The target was a DUF1330 domain-containing protein from Pseudooceanicola.

Target sequence: MSQDIIERLVETHGEDGAVPSRGDWATILDMPGNEPIFILNLLAFEPQTGQASFGQYLHGVAPAIAAAGGEQVFFGPAGLSYGTGGDTRWDAAMLMKYPSPQALANMWLDPDFIEAHQSRGDGLAKSLVLVIPAEQARI

Starting nanobody (VHH), numbered sequentially along the chain: EVQLVESGGGLVQTGGSLRLSCTASGSISSFFYLGWYRQVPGTQYELVAGISSGGGTNYEDSVKGRFTISRDNAKNTLYLQMNSLKPEDTGMYYCAGISFVRLKKSWGQGTQVTVSS

This is the structural model for those sequences.
Amino acid sequence: MSQDIIERLVETHGEDGAVPSRGDWATILDMPGNEPIFILNLLAFEPQTGQASFGQYLHGVAPAIAAAGGEQVFFGPAGLSYGTGGDTRWDAAMLMKYPSPQALANMWLDPDFIEAHQSRGDGLAKSLVLVIPAEQARI
Amino acid sequence: EVQLVESGGGLVQTGGSLRLSCTASGSISSFFYLGWYRQVPGTQYELVAGISSGGGTNYEDSVKGRFTISRDNAKNTLYLQMNSLKPEDTGMYYCAGISFVRLKKSWGQGTQVTVSS
């Protein structure tokens, strides 16, 4: 089951760093299957049109997120970002909650997700995704 | 839930102009992205034009230079100025958005645009 879905995910999306690799999917699907999972997105937009392009992506993917049982915990512009380790510019953060790792993986195979996701990066100068098991998050 | 209501559709000759309006029951400044969509019969909705909270816009290639999206936060209204209309622009036009508060799309009821030759 997990091996079959991982093969489908890799065949559908590739594994070029903009999406989870085969090993990343294996790690995700090894997380507690009866527990929610959080997905934290840090986003930096291309100037001028990047935010609008990302909005178009969100509009396209919203039905797949809803079908997967995804919930927006928060989404907002970054009022300030700072830190160590080089480039600290981030324009927005979005935290999503999914009912299980399987629900997330199934969403990535939803036709609406597959179609919309092809444009996710069009408006992004950079992004970072953190995958967080809910049992290790307190919110 | 924020309600969106479209108006301004109608029948117009090729080369004519229309301005569509979309009024929200809540603040349109709460939307990350607002857009105008149109439905070609037998297909899914397609984006015509969109505008982000930061003011950036995007347009479908076939309408660039002819259509202009804008918003007036004080009047709580999104606009689509449509110039140089073509028969291919005929369709039902919908206002829709994604808010910072929730990811689920909000849709209006639509307004018909018919462009005659």

All structures and binding changes described here were predicted by computation, and none was observed in an experiment.

## Design 1: Tyr33Glu

The Tyr33Glu replacement in the binder's CDR1 reduced predicted affinity for the target. The tyrosine had rested against Ala52, Gly55 and Gln56 on a target helix, whereas the glutamate variant could not be placed reliably. A charged carboxylate was probably a poor substitute for a broad ring lying over small, uncharged residues. The starting nanobody remained the parent sequence.

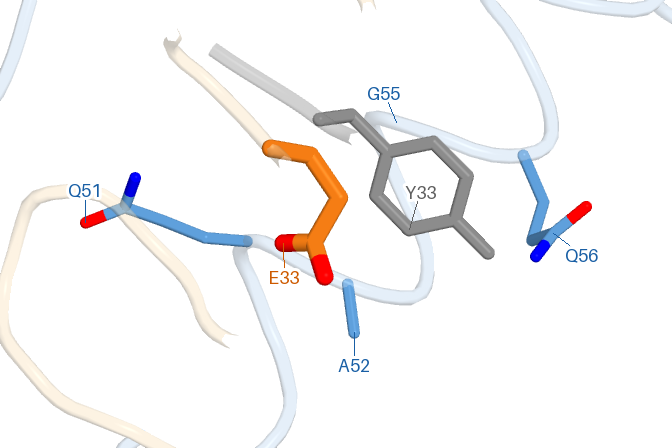
Tyr33Glu, with the old side chain in gray, the new one in orange, and target Gln51, Ala52, Gly55 and Gln56 in blue. Throughout, dashed lines are the polar contacts of just the one model drawn; a bond that most other predictions lack is treated as absent in the text.

## Design 2: Arg102Ser

Arg102Ser, in CDR3, was predicted to disfavor complex formation and was dropped. The arginine had only grazed target Gln72, and the variant had no dependable binding mode. So slight a contact did not explain the loss.

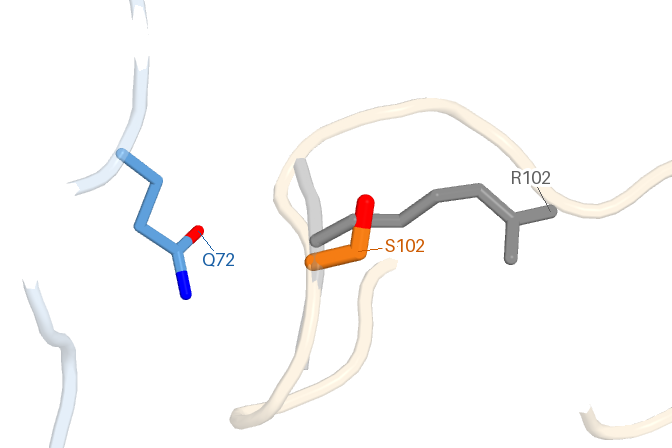
Arg102Ser beside target Gln72.

## Design 3: Ser52Phe

With Ser52Phe in place in CDR2, modelled binding was far weaker than for the parent sequence. The small serine had sat against target Gln51 and Ala52, and no convincing complex emerged with phenylalanine. There was probably too little room for a ring so close to the helix. Serine was retained.

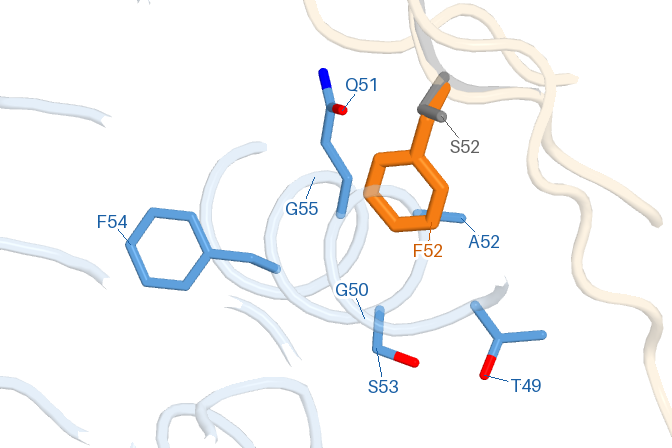
The Ser52Phe variant laid onto the parent's pose, with target residues Thr49 through Gly55.

## Design 4: Phe32Ser

Phe32Ser in CDR1 gave what was expected to be a far poorer binder than the parent sequence. The ring had nestled among target Phe45, Gln51, Phe54, Gly55, Leu58 and Phe75, and without it the binder's position was uncertain. A small hydroxyl side chain presumably could not fill this largely hydrophobic pocket, and phenylalanine stayed.

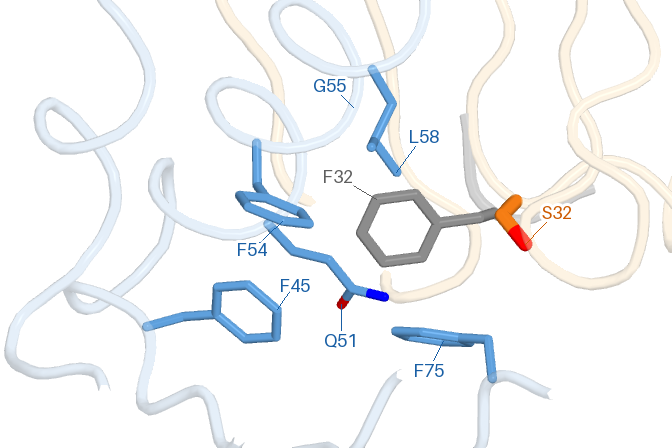
Phe32Ser among target Phe45, Gln51, Phe54, Gly55, Leu58 and Phe75.

## Design 5: Gly56Ser

In terms of predicted binding, Gly56Ser in CDR2 made the binder superior to the parent sequence. Glycine had scarcely reached target Gln48 and Ala52. Serine formed hydrogen bonds to the target backbone at Gln48, Thr49 and Ala52, and lay against Gln51 and Ala52. Backbone groups near the start of a helix often lack partners within their own chain, which may explain why a short hydroxyl side chain suited this spot.

Nearby, binder Ser52 and the backbone of Gly54 took over from Ser53 in hydrogen bonding to target Gln51. Binder Ser52 lost its packing against target Ala52, as did binder Leu103 against target Leu58. This design became the parent sequence.

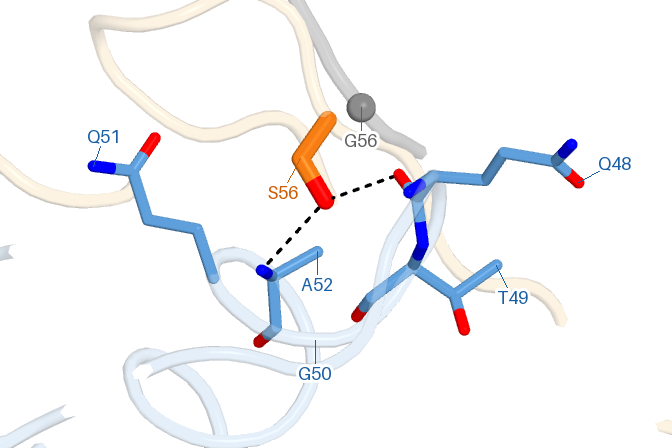
Gly56Ser beside target Gln48, Thr49, Gly50, Gln51 and Ala52.

## Design 6: Ser56Arg

The Ser56Arg variant was computed to bind the target much worse. Serine had bonded to the backbone of target Gln48, Thr49 and Ala52, but arginine yielded no trustworthy arrangement. Taken with the glycine result, this suggested a space that accepted a small polar group but not a long, charged one. Ser56 was kept.

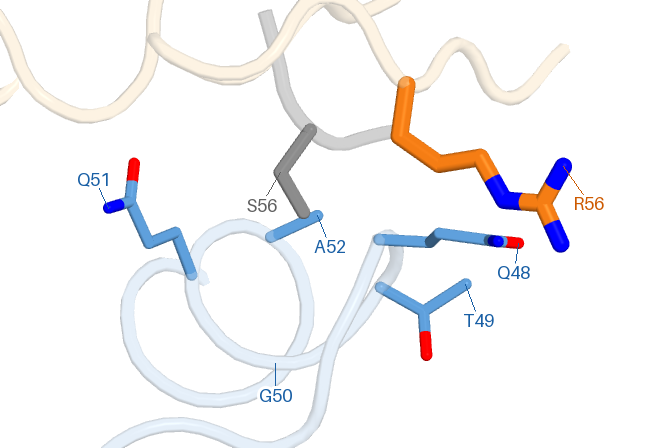
Ser56Arg with target residues Gln48 through Ala52.

## Design 7: Tyr33His

The Tyr33His replacement lowered predicted affinity and was not kept. Histidine still met target Ala52 and reached Gln51, but gave up the tyrosine's contacts with Gly55 and Gln56. In the binder's framework, Tyr37 lost its hold on target His59, and Leu47 parted from target Gln56. New hydrogen bonds to target Gln51 and renewed packing of binder Leu103 against target Leu58 did not compensate. The smaller ring may have let the binder settle differently along the helix.

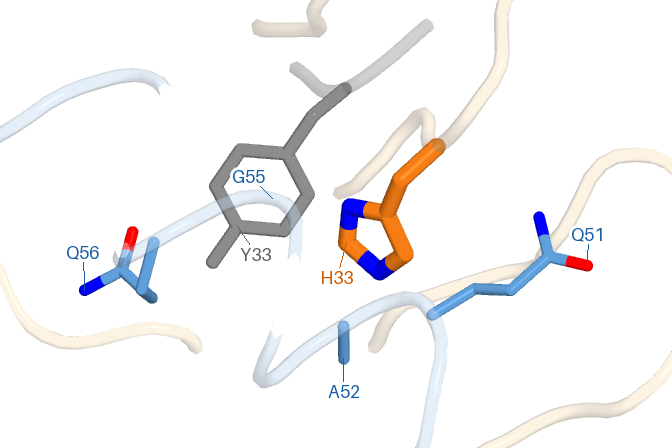
Tyr33His with target Gln51, Ala52, Gly55 and Gln56.

## Design 8: Leu103Asn

Leu103Asn, in CDR3, was expected to disfavor complex formation. Leucine had touched target Gln72, Met94 and Met96, with a backbone hydrogen bond to Gln72, whereas asparagine made no persistent contact. Binder Asn58, Ile98 and Ser99 gained contacts, but Ser56 lost its bonds to target Gln48 and Thr49. The cost may therefore have reflected a wider shift of the interface as well as the lost packing. The parent sequence was unchanged.

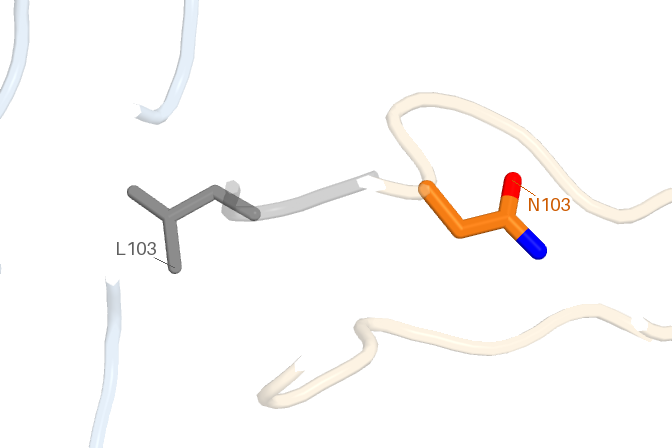
Leu103Asn, with the old binder laid onto the new pose and no target residue near enough to be drawn.

## Design 9: Lys105Gln

With Lys105Gln in place in CDR3, predicted binding was far stronger than for the parent sequence. Like lysine, glutamine hydrogen bonded to the backbone of target His59 and lay against His59 and Pro63, although it no longer contacted Ala62. Meanwhile, binder Leu103 gained packing against target Leu58, Ala62 and Ile65.

A neutral amide may have kept the hydrogen bond while avoiding the cost of partly burying a charge, and its shorter reach may have let Leu103 settle closer. This design, carrying both Ser56 and Gln105, became the parent sequence.

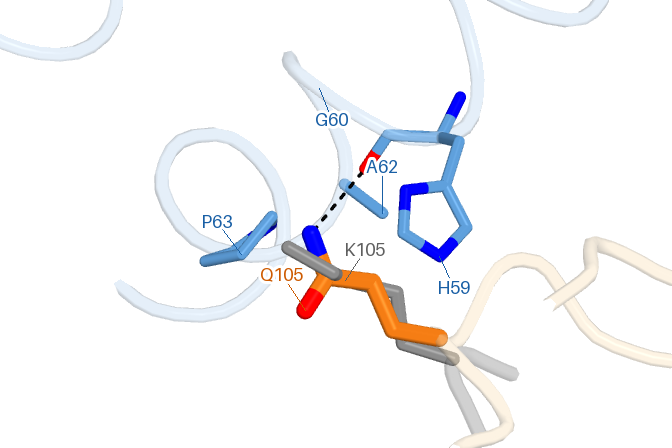
Lys105Gln beside target His59, Gly60, Ala62 and Pro63.

## Design 10: Phe100Leu

Phe100Leu in CDR3 gave a predicted poorer binder than the parent sequence and was set aside. The backbone hydrogen bond to target Gln72 survived, but the ring's contacts with Phe75, Gly76 and Pro77 on the target strand disappeared. Binder Leu103 also lost some packing and its own bond to Gln72. Hydrophobicity alone seemed insufficient here, probably because a flat ring covered the strand better than a branched chain.

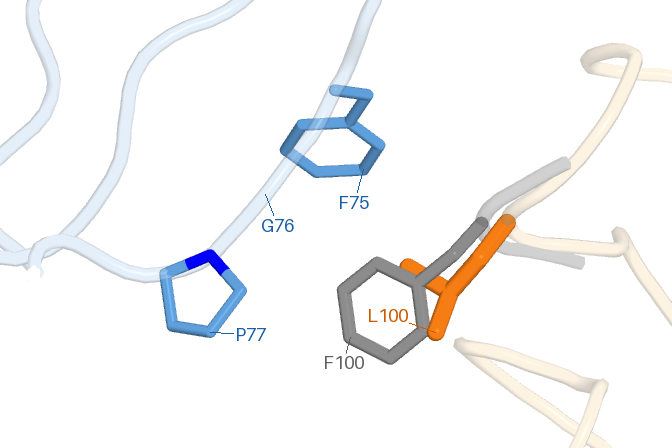
Phe100Leu with target Phe75, Gly76 and Pro77.

## Design 11: Arg102Glu

For modelled binding, Arg102Glu made the binder inferior to the parent sequence, so arginine stayed. Both residues merely brushed target Gln72, although neighboring binder Leu103 lost its backbone hydrogen bond to that residue. Since serine had also fared worse, arginine may have offered long-range attraction to a target rich in acidic residues, or helped shape the loop. The contacts could not settle this.

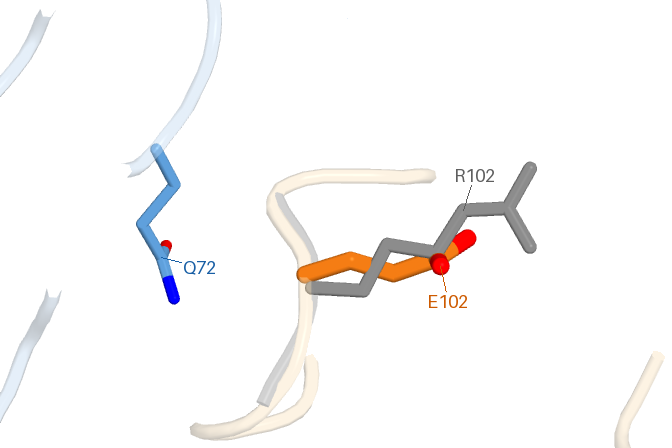
Arg102Glu near target Gln72.

## Design 12: Gly97Ser

The Gly97Ser variant was predicted to bind much worse and was discarded. Either residue at this CDR3 position made only marginal contact with target His59, so the explanation probably lay elsewhere. Binder Tyr33 gained contact with His59, but Phe100 came away from target Gly76 and Pro77, and Leu103 from target Ala62. Glycine fits tight spaces and permits unusual backbone angles, and either property could have helped position the loop.

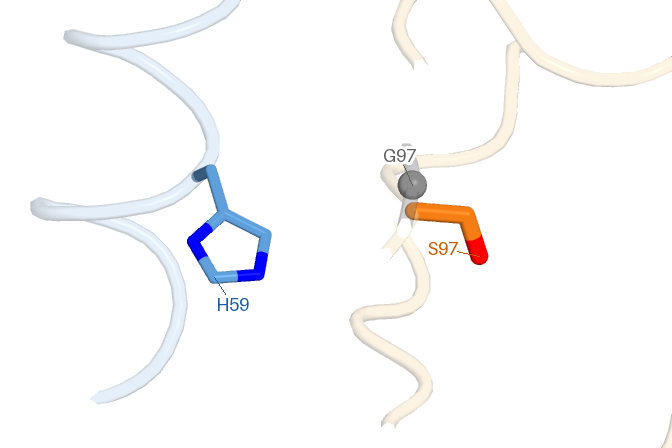
Gly97Ser beside target His59.

## Design 13: Tyr33Lys

The Tyr33Lys replacement sharply reduced computed affinity. Tyrosine had covered target Ala52, Gly55 and Gln56, while the lysine variant found no well-defined placement. Acidic, basic and smaller aromatic side chains had now all fallen short, suggesting that the large, neutral ring was what suited this helix face. Tyrosine remained.

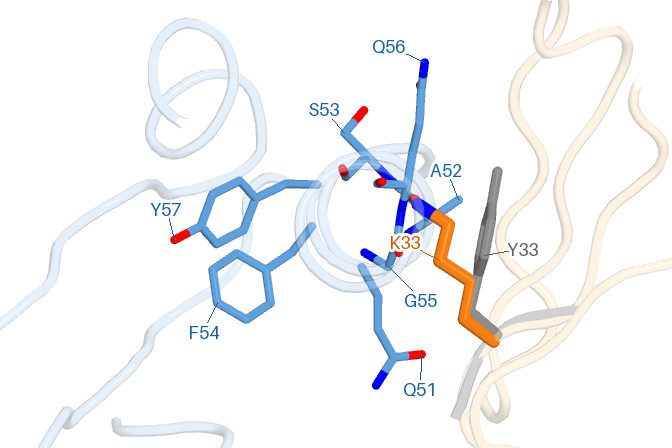
The Tyr33Lys variant laid onto the parent's pose, with target residues Gln51 through Tyr57.

## Design 14: Leu103Asn with Gln105

Leu103Asn, now made in the parent sequence containing Gln105, was predicted to leave complex formation essentially unaffected. Asparagine kept contact with target Ala62 and Gln72, but lost the leucine's packing against Leu58, Ile65 and Met96 and the backbone bond to Gln72. The contacts did not explain this tolerance. The same replacement had been unfavorable alongside Lys105, a reminder that an outcome can depend on the surrounding sequence. Leucine was retained.

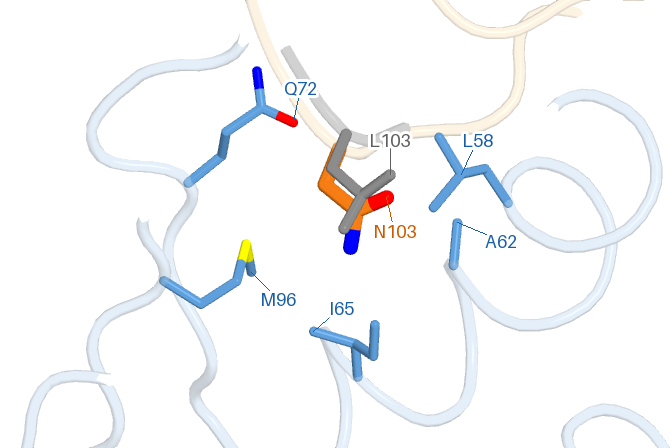
Leu103Asn among target Leu58, Ala62, Ile65, Gln72 and Met96.

## Design 15: Leu103His

With Leu103His in place, expected binding was about the same as for the parent sequence, which was kept. Histidine preserved the packing against target Leu58, Ala62, Ile65, Gln72 and Met96, though not the backbone hydrogen bond to Gln72. Its ring apparently filled much the same space as leucine despite being more polar.

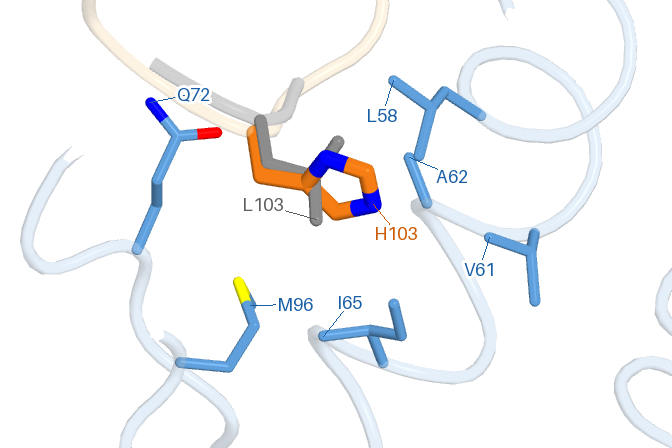
Leu103His among target Leu58, Val61, Ala62, Ile65, Gln72 and Met96.

## Design 16: Gln105Ser

Gln105Ser yielded a binder modelled as poorer than the parent sequence. Serine still touched target His59 and bonded to its backbone, but no longer reached Pro63. Binder Ser56 also lost its packing against target Ala52. Being neutral and polar was apparently not enough at position 105, where the length to span His59 and Pro63 also seemed useful. Glutamine stayed.

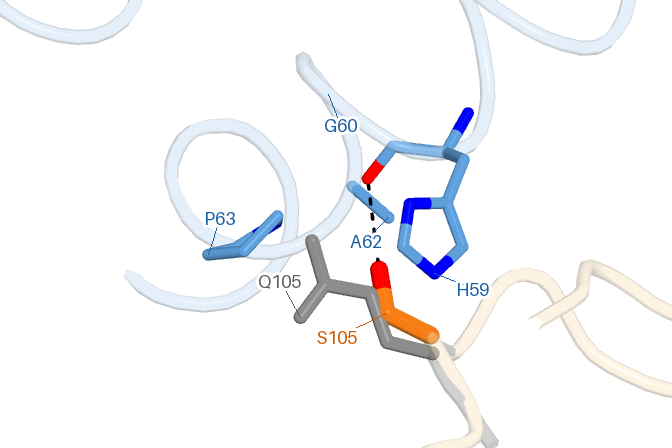
Gln105Ser with target His59, Gly60, Ala62 and Pro63.

## Design 17: Phe32Asn

In predicted binding, Phe32Asn left the binder far inferior to the parent sequence and was not adopted. Asparagine made no lasting contact with the pocket lined by target Phe45, Phe54, Leu58 and Phe75. Binder Gly54 and Ala96 lost their contacts with target Gln51 and His59, respectively, and binder Phe100 exchanged target Gly76 for Leu58. As with serine, a small polar residue seemed unable to replace the buried ring.

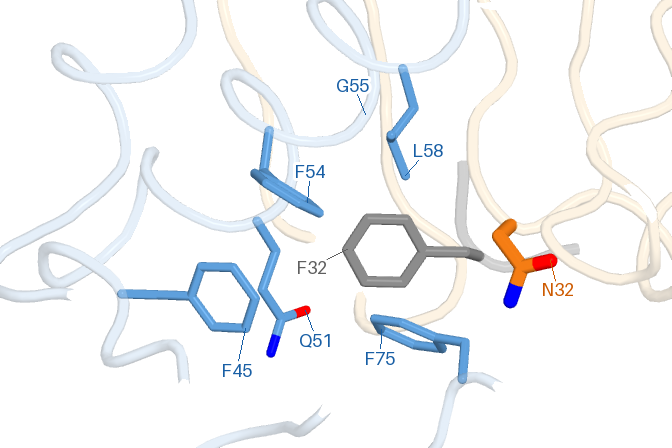
Phe32Asn among target Phe45, Gln51, Phe54, Gly55, Leu58 and Phe75.

## Design 18: Ser52Asp

The Ser52Asp variant was expected to bind much worse and was not carried forward. Serine had both touched and hydrogen bonded to target Gln51, whereas aspartate gave no reliable complex. Together with the phenylalanine result, this pointed to a confined site with little tolerance for added bulk or charge.

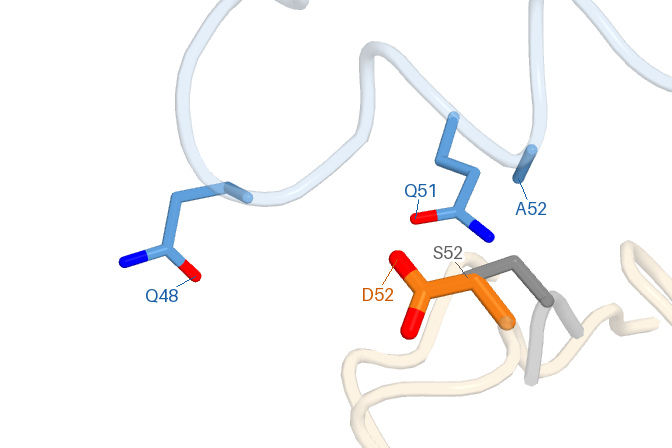
Ser52Asp beside target Gln48, Gln51 and Ala52.

## What the target wanted from a binder

The best design overall carried Gly56Ser and Lys105Gln. It was predicted to bind far better than the starting nanobody, with moderate confidence in its modelled interface.

Final sequence: EVQLVESGGGLVQTGGSLRLSCTASGSISSFFYLGWYRQVPGTQYELVAGISSGGSTNYEDSVKGRFTISRDNAKNTLYLQMNSLKPEDTGMYYCAGISFVRLKQSWGQGTQVTVSS

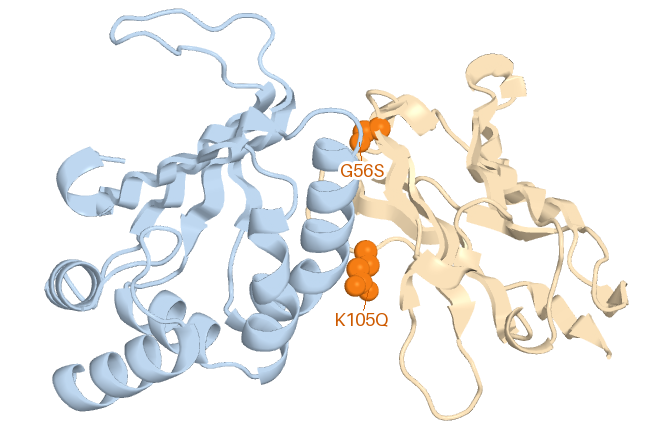
The whole final complex, with the target in pale blue, the binder in pale orange, and the changed side chains Ser56 and Gln105 as orange spheres.

The predictions favored large aromatic side chains on the binder: Phe32 in the target's hydrophobic pocket, Tyr33 against its helix, and Phe100 over its strand from Phe75 to Pro77. They also favored neutral hydrogen-bonding residues sized to their sites, with serines at binder positions 52 and 56 near the start of the helix and the longer glutamine at 105 beside target His59 and Pro63. Binder Tyr37, Ile98 and Trp107 surrounded His59 in the model, but were never varied.

The predictions argued against small polar residues at binder position 32, charge or a smaller ring at 33, leucine at 100, bulk or charge at 52 and 56, and lysine or serine at 105. Position 103 was more forgiving once Gln105 was present, although neither alternative surpassed leucine. The predictions also favored keeping binder Gly97 and Arg102, despite how little either touched the target.